Mutating a nanobody against a FAS1 domain

The target is a FAS1 domain-containing protein from Desulfuromonadales, possibly just one domain of it: MSDIMETIAADDSLKILAKVIEVVGFSERLKGPGPFTFFAPNEEAFSKRNMDELLKDIDKLKTKLEYHLVSGSNLQATLDVRTIDSLITECGKSLSVYLDENEIMIDNAHIVQGDIECSNGVIHIVDNVFIPAHSGWYETTA

The starting binder is a nanobody of 114 residues: DVQLQESGGGLVQAGGSLRLSCAASGSLSNMLIVGWWRQAPGKEREFVARIYIDGTTKLADSVKGRFTISIDSAENTLALQMNRLKPEDTAVYYCFARGRDEYWGQGTQVTVSS

The two are predicted to dock like this:
Amino acid sequence: MSDIMETIAADDSLKILAKVIEVVGFSERLKGPGPFTFFAPNEEAFSKRNMDELLKDIDKLKTKLEYHLVSGSNLQATLDVRTIDSLITECGKSLSVYLDENEIMIDNAHIVQGDIECSNGVIHIVDNVFIPAHSGWYETTA
Amino acid sequence: DVQLQESGGGLVQAGGSLRLSCAASGSLSNMLIVGWWRQAPGKEREFVARIYIDGTTKLADSVKGRFTISIDSAENTLALQMNRLKPEDTAVYYCFARGRDEYWGQGTQVTVSS
């Protein structure tokens, strides 16, 4: 059974994601021990983003990818919104989980293909890129 | 480590065309951004055109409608087609690529005579 990184690299709907992961140096994390839940933005997700803003800083781009990773859990796509309203991500910020029109929303996205099983976790393909508010870049403390 | 080498520069009359090419030792399709910058004598280096990792492009306002940027994935080359050249396009043109690191070519001279 393939790990998360191998599964992403083989999926034609995730070509941009696979390239971004490799460029920012996130691939070794995704090959690591799990359990992981990874929300994988597809080609449509990237098409919604301003490329100048998304790509201008490698460290911030890596932090955005970390916002898509939940460590310590192998979560199903159906997520029980009666008991789960947020998910703590690798970047340290939380994703909101809620219902909109009987569809599970995670932050700004729908799961378009869920429960893709990997040797070290699970992938859920999403239709938007998660952007952390005040991403964890250095901010003035005042 | 990626090496970039420009070619196709030269002297051309105003209104003419040139096609610049940039050969790369590493995959251009896997860069976050690839593109062209230029520097005229006594001026700062300025943006000309770029291609993002998703295949979309951006051109400087001064060259829109005249220049076209493209990647040939099979030959792993970046091209800049320059039409209706003006004397103010005279500059050294640099190929640029950014992934984890930034890579620049040595530049190719374009001179547009009036």

The site lies on the target's helices, where hydrophobic Ile16, Val20, Val23, Met51, Leu55, Ile58 and Leu61 sit among charged Lys19, Glu22, Asp52 and Lys56. All three CDR loops of the nanobody reach it. Numbering runs sequentially along each chain and follows no antibody scheme.

The structures and binding effects described here are inferred by computation, not observed in experiments. Each variant is built on and compared with the reference, meaning the best design so far.

What does Ile33Met/Tyr52Phe do to the starting design? The variant is predicted to bind far more weakly. In the reference, Ile33 in CDR1 rests on the target's Leu55, while Tyr52 in CDR2 lies against the target's Met51, Asp52 and Leu55 and hydrogen-bonds to Asp52. Phenylalanine lacks the hydroxyl for that bond, and methionine is longer and more flexible than isoleucine. The variant cannot be placed reliably, and either mutation could be responsible.

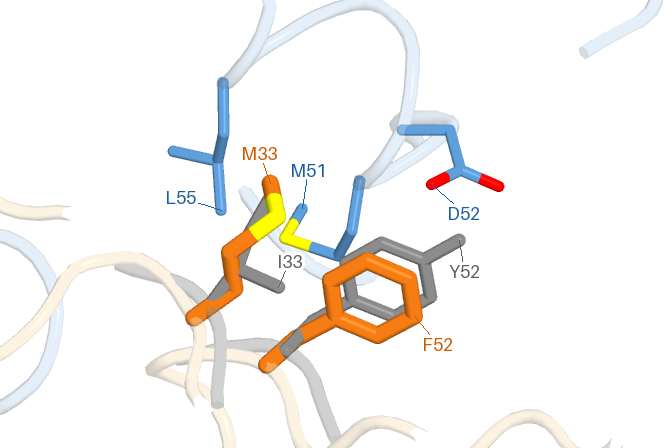
Ile33Met/Tyr52Phe near the target's Met51, Asp52 and Leu55, with old side chains in gray, new ones in orange and target residues in blue. Dashes in these pictures mark polar contacts in a single prediction; the text goes by what most predictions agree on, which may be fewer bonds.

How does Ile53Val fare in CDR2? Predicted affinity decreases. Isoleucine contacts the target's Lys19 and Leu55, whereas the shorter valine keeps Lys19 and trades Leu55 for Ile16. The binder's Leu32 also shifts, gaining the target's Val20 and losing Leu61. The hydrophobic surfaces may fit less well in this arrangement.

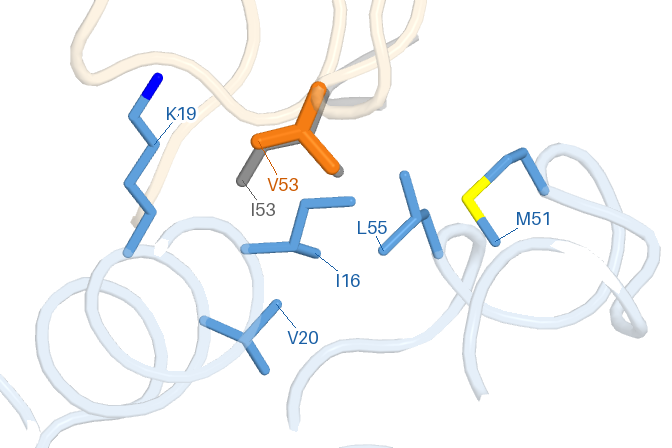
Ile53Val with the target's Ile16, Lys19, Val20, Met51 and Leu55.

What about Asp54Glu, next door? It is expected to be a weaker binder. Asp54 sits against the target's Ile16 and Met51, and the variant has no dependable modelled pose. Since the charge is unchanged, the extra methylene may be hard to accommodate there.

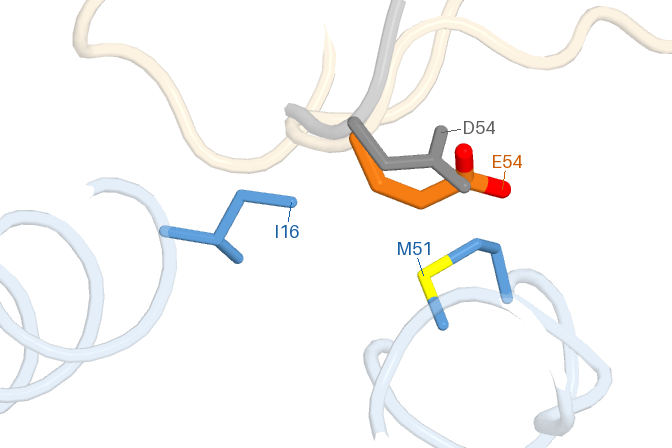
Asp54Glu beside the target's Ile16 and Met51.

And Ile53Leu? This mutation is expected to reduce affinity sharply. Ile53 fits against the target's Lys19 and Leu55, but with leucine the binding position becomes uncertain. The two side chains are the same size, which suggests that shape matters: isoleucine branches right next to the backbone, and leucine one carbon further out.

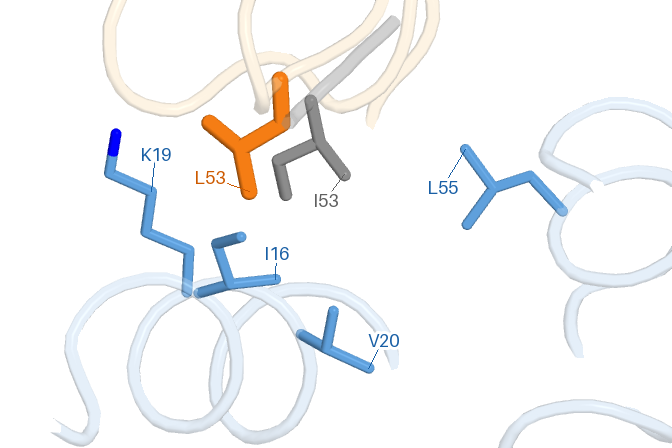
Ile53Leu laid onto the reference pose, with the target's Ile16, Lys19, Val20 and Leu55.

What happens with Ser29Asp in CDR1? The variant is predicted to bind more tightly and becomes the reference. Serine and aspartate both make a backbone hydrogen bond to the target's Lys19, so the contacts do not explain the gain. A negative charge near that lysine may help, although no salt bridge appears.

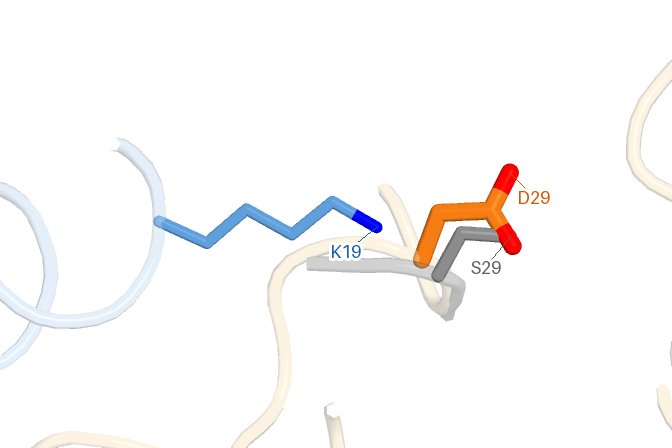
Ser29Asp next to the target's Lys19.

What is the effect of Ile33Met/Gly99Val? It underperforms in silico by a wide margin. In this reference, Ile33 only grazes the target's Leu55, and Gly99 in CDR3 just brushes Val23 and Ile58. No trustworthy pose emerges for the variant. Both residues may help shape their loops, and valine cannot adopt many of glycine's backbone angles, but their effects cannot be separated.

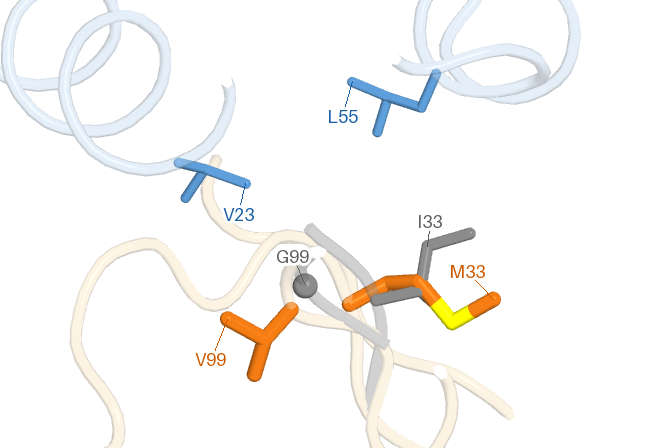
Ile33Met/Gly99Val laid onto the reference pose, with the target's Val23 and Leu55.

How about Ile33Val/Arg98Asn? Predicted affinity decreases steeply. Both of the original residues meet the target's Leu55, Ile33 with a light touch and Arg98, from CDR3, with a hydrogen bond to its backbone. The shorter replacements may fail to reach it, though the variant's placement is too uncertain to tell.

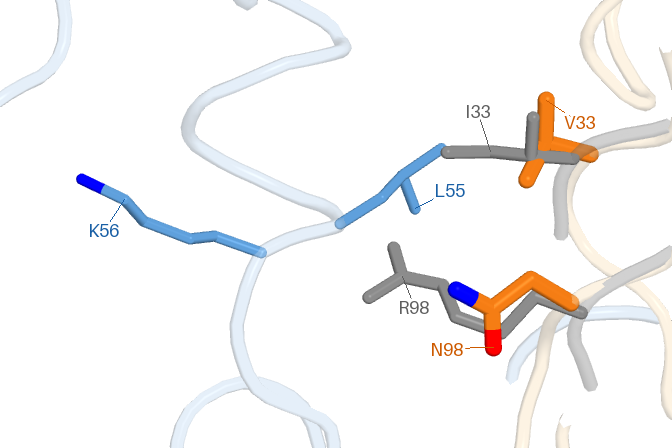
Ile33Val/Arg98Asn laid onto the reference pose, with the target's Leu55 and Lys56.

What does Glu102Asp do in CDR3? It is expected to enhance affinity, and the mutation is carried forward. Neither side chain has a lasting contact with the target, and the binder's Arg98 even loses its hydrogen bond to the target's Leu55 backbone. The contacts offer no explanation, though an indirect effect on the loop is possible.

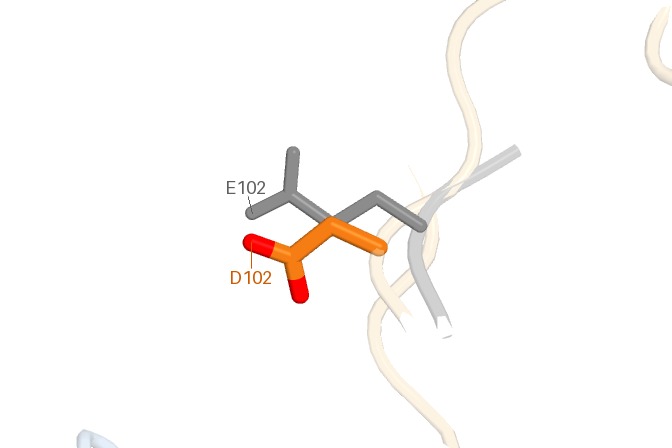
Glu102Asp, with no target residue close enough to be drawn.

Where does Arg98Lys leave the design? Predicted affinity is about the same, so arginine stays. Arg98 now only skims the target's Leu55 and Lys56, while lysine hydrogen-bonds to the Lys56 backbone and leans on Lys56 and Ile58. Either long, positive side chain seems acceptable, and the added contacts bring no clear benefit.

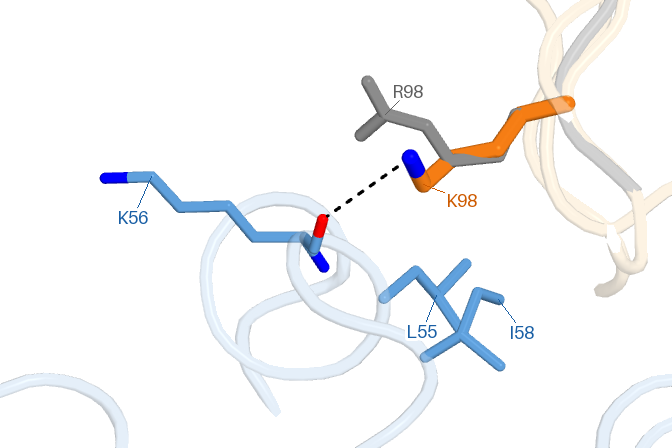
Arg98Lys with the target's Leu55, Lys56 and Ile58.

What comes of Thr56Val/Gly99Ser? The pair is expected to make a weaker binder. Thr56 in CDR2 has a faint contact with the target's Met51 that valine does not hold, and serine at 99 brushes the target's Val23 and Ile58 just as glycine does. These small differences say little, so the cost may lie in the loops themselves, from losing a hydroxyl or glycine's flexibility.

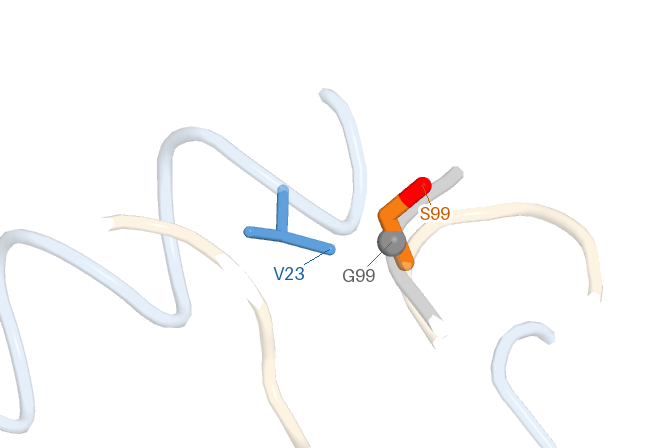
Gly99Ser near the target's Val23.

What happens when CDR2 carries Arg50Lys/Ile53Val? The variant outperforms in silico and takes over as the reference. Lys50 keeps the salt bridge that arginine makes with the target's Asp52. Ile53 in the outgoing reference contacts the target's Lys19 and Val20, while Val53 contacts Lys19 and Leu55. The binder's Leu32 again swaps the target's Leu61 for Val20.

Ile53Val alone is predicted to weaken the starting design, where it loses Leu55, so its effect may depend on the surrounding residues. Arg50Lys is never tried alone, and neither mutation can take the credit.

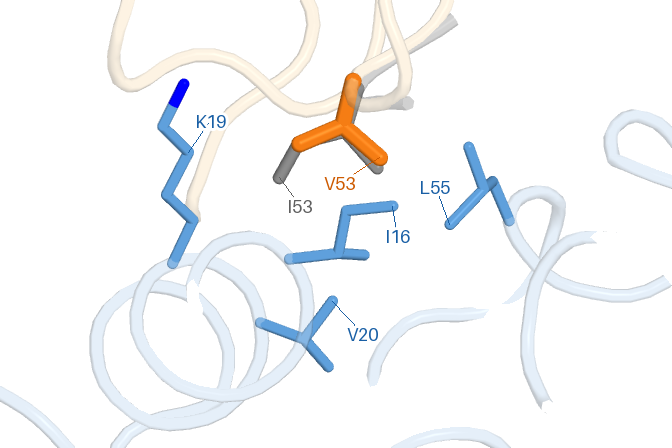
Ile53Val among the target's Ile16, Lys19, Val20 and Leu55.

How does Tyr52Leu compare? It is predicted to bind more weakly. Leucine retains the target's Met51 but gives up the packing against Asp52 and Leu55, along with the hydrogen bond to Asp52. Elsewhere, the binder's Lys58 settles against the target's Asp52 and Arg98 regains its bond to the Leu55 backbone. These apparently cannot make up for the ring and its hydroxyl.

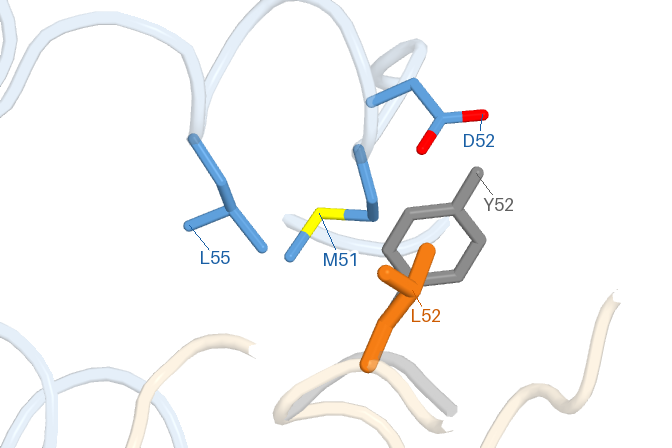
Tyr52Leu facing the target's Met51, Asp52 and Leu55.

What about Arg100Leu in CDR3? Predicted affinity decreases. Arg100 hydrogen-bonds to the backbone of the target's Glu22 and Val23 in the starting design, but by now it only grazes those residues and Ile58. Leucine keeps faint contact with Val23 and Ile58 alone. Arginine's positive charge may be useful near the acidic Glu22 even without a steady bond.

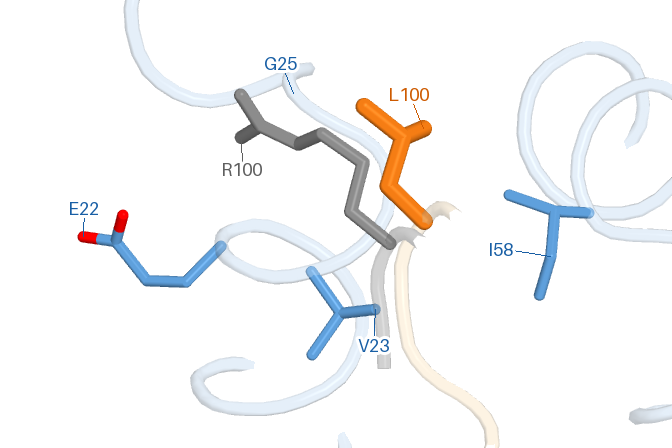
Arg100Leu with the target's Glu22, Val23, Gly25 and Ile58.

What does Asp29Tyr/Tyr52Trp do? It is expected to be a much weaker binder. Tyr29 lies against the target's Lys19 without the backbone hydrogen bond that Asp29 makes. Trp52 keeps the target's Met51 and Asp52, including the hydrogen bond, but loses Leu55, as does the binder's Val53. The bulkier rings may hold the nanobody away from Leu55, though the loss cannot be assigned to one mutation.

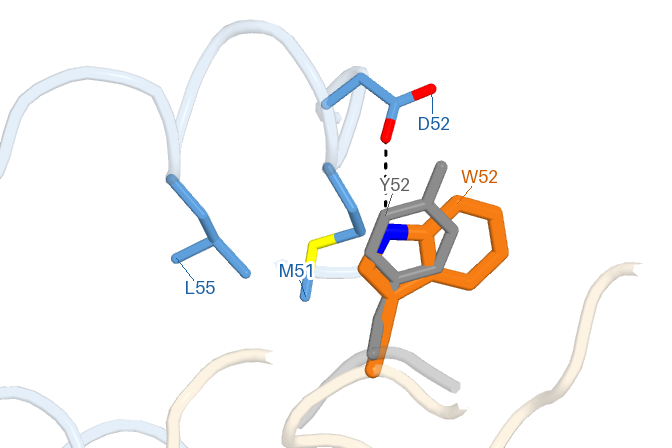
Tyr52Trp beside the target's Met51, Asp52 and Leu55.

And how does Arg100Phe fare? It underperforms in silico. Arginine's light contacts with the target's Glu22, Val23 and Ile58 give way to equally light ones with Val23, Val24 and Ile58, and the binder's Val53 loses the target's Leu55. As with leucine, a hydrophobic side chain seems to find too little packing here to repay the lost charge.

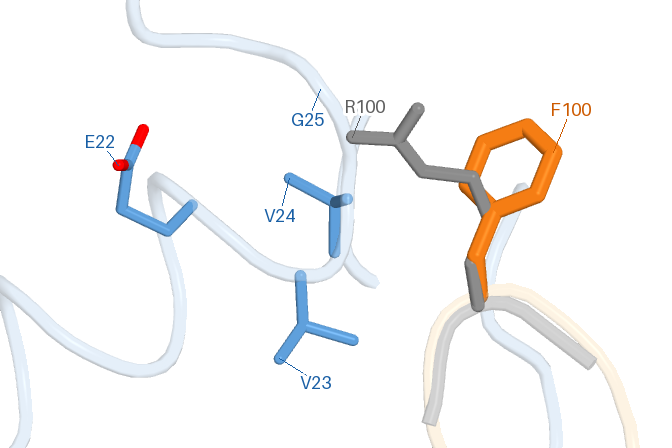
Arg100Phe with the target's Glu22, Val23, Val24 and Gly25.

The best design overall carries Ser29Asp/Arg50Lys/Ile53Val/Glu102Asp. It is predicted to bind far more tightly than the start, and its modelled interface is moderately confident.

Its sequence is: DVQLQESGGGLVQAGGSLRLSCAASGSLDNMLIVGWWRQAPGKEREFVAKIYVDGTTKLADSVKGRFTISIDSAENTLALQMNRLKPEDTAVYYCFARGRDDYWGQGTQVTVSS

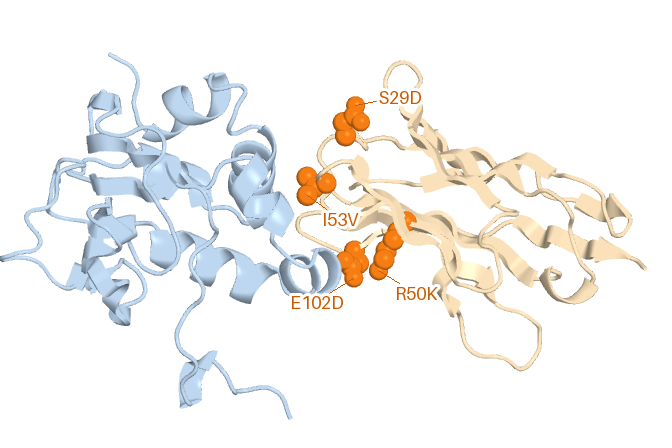
The final complex, with the target in pale blue, the binder in pale orange and the side chains that differ from the start as orange spheres.

For this target, the predictions favor a binder that covers Leu55 and surrounds Asp52 with polar partners. Leu32, Ile33, Tyr52 and Val53 of the nanobody all meet the target's Leu55, with Leu32 also covering Val20 and Val23. Lys50 and Lys58 of the nanobody form salt bridges with the target's Asp52, and Tyr52 supplies both a hydrogen bond and a ring for packing.

Around that core, the predictions favor aspartate at binder position 29 near the target's Lys19, and at 54 against Ile16 and Met51. Position 53 suits a beta-branched hydrophobic residue, valine or isoleucine depending on context. In CDR3, position 98 accepts arginine or lysine, with the final Arg98 bonding to the target's Lys56 backbone and resting on Ile58. Arginine is preferred at 100 and, for unclear reasons, aspartate at 102.

The mutations to avoid, on these predictions, are leucine at 52 or 53, glutamate at 54, and leucine or phenylalanine at 100. Ile33 and Gly99 are also safer left alone, as is the tyrosine ring at 52, although the evidence against their replacements other than Tyr52Leu comes only from paired mutations.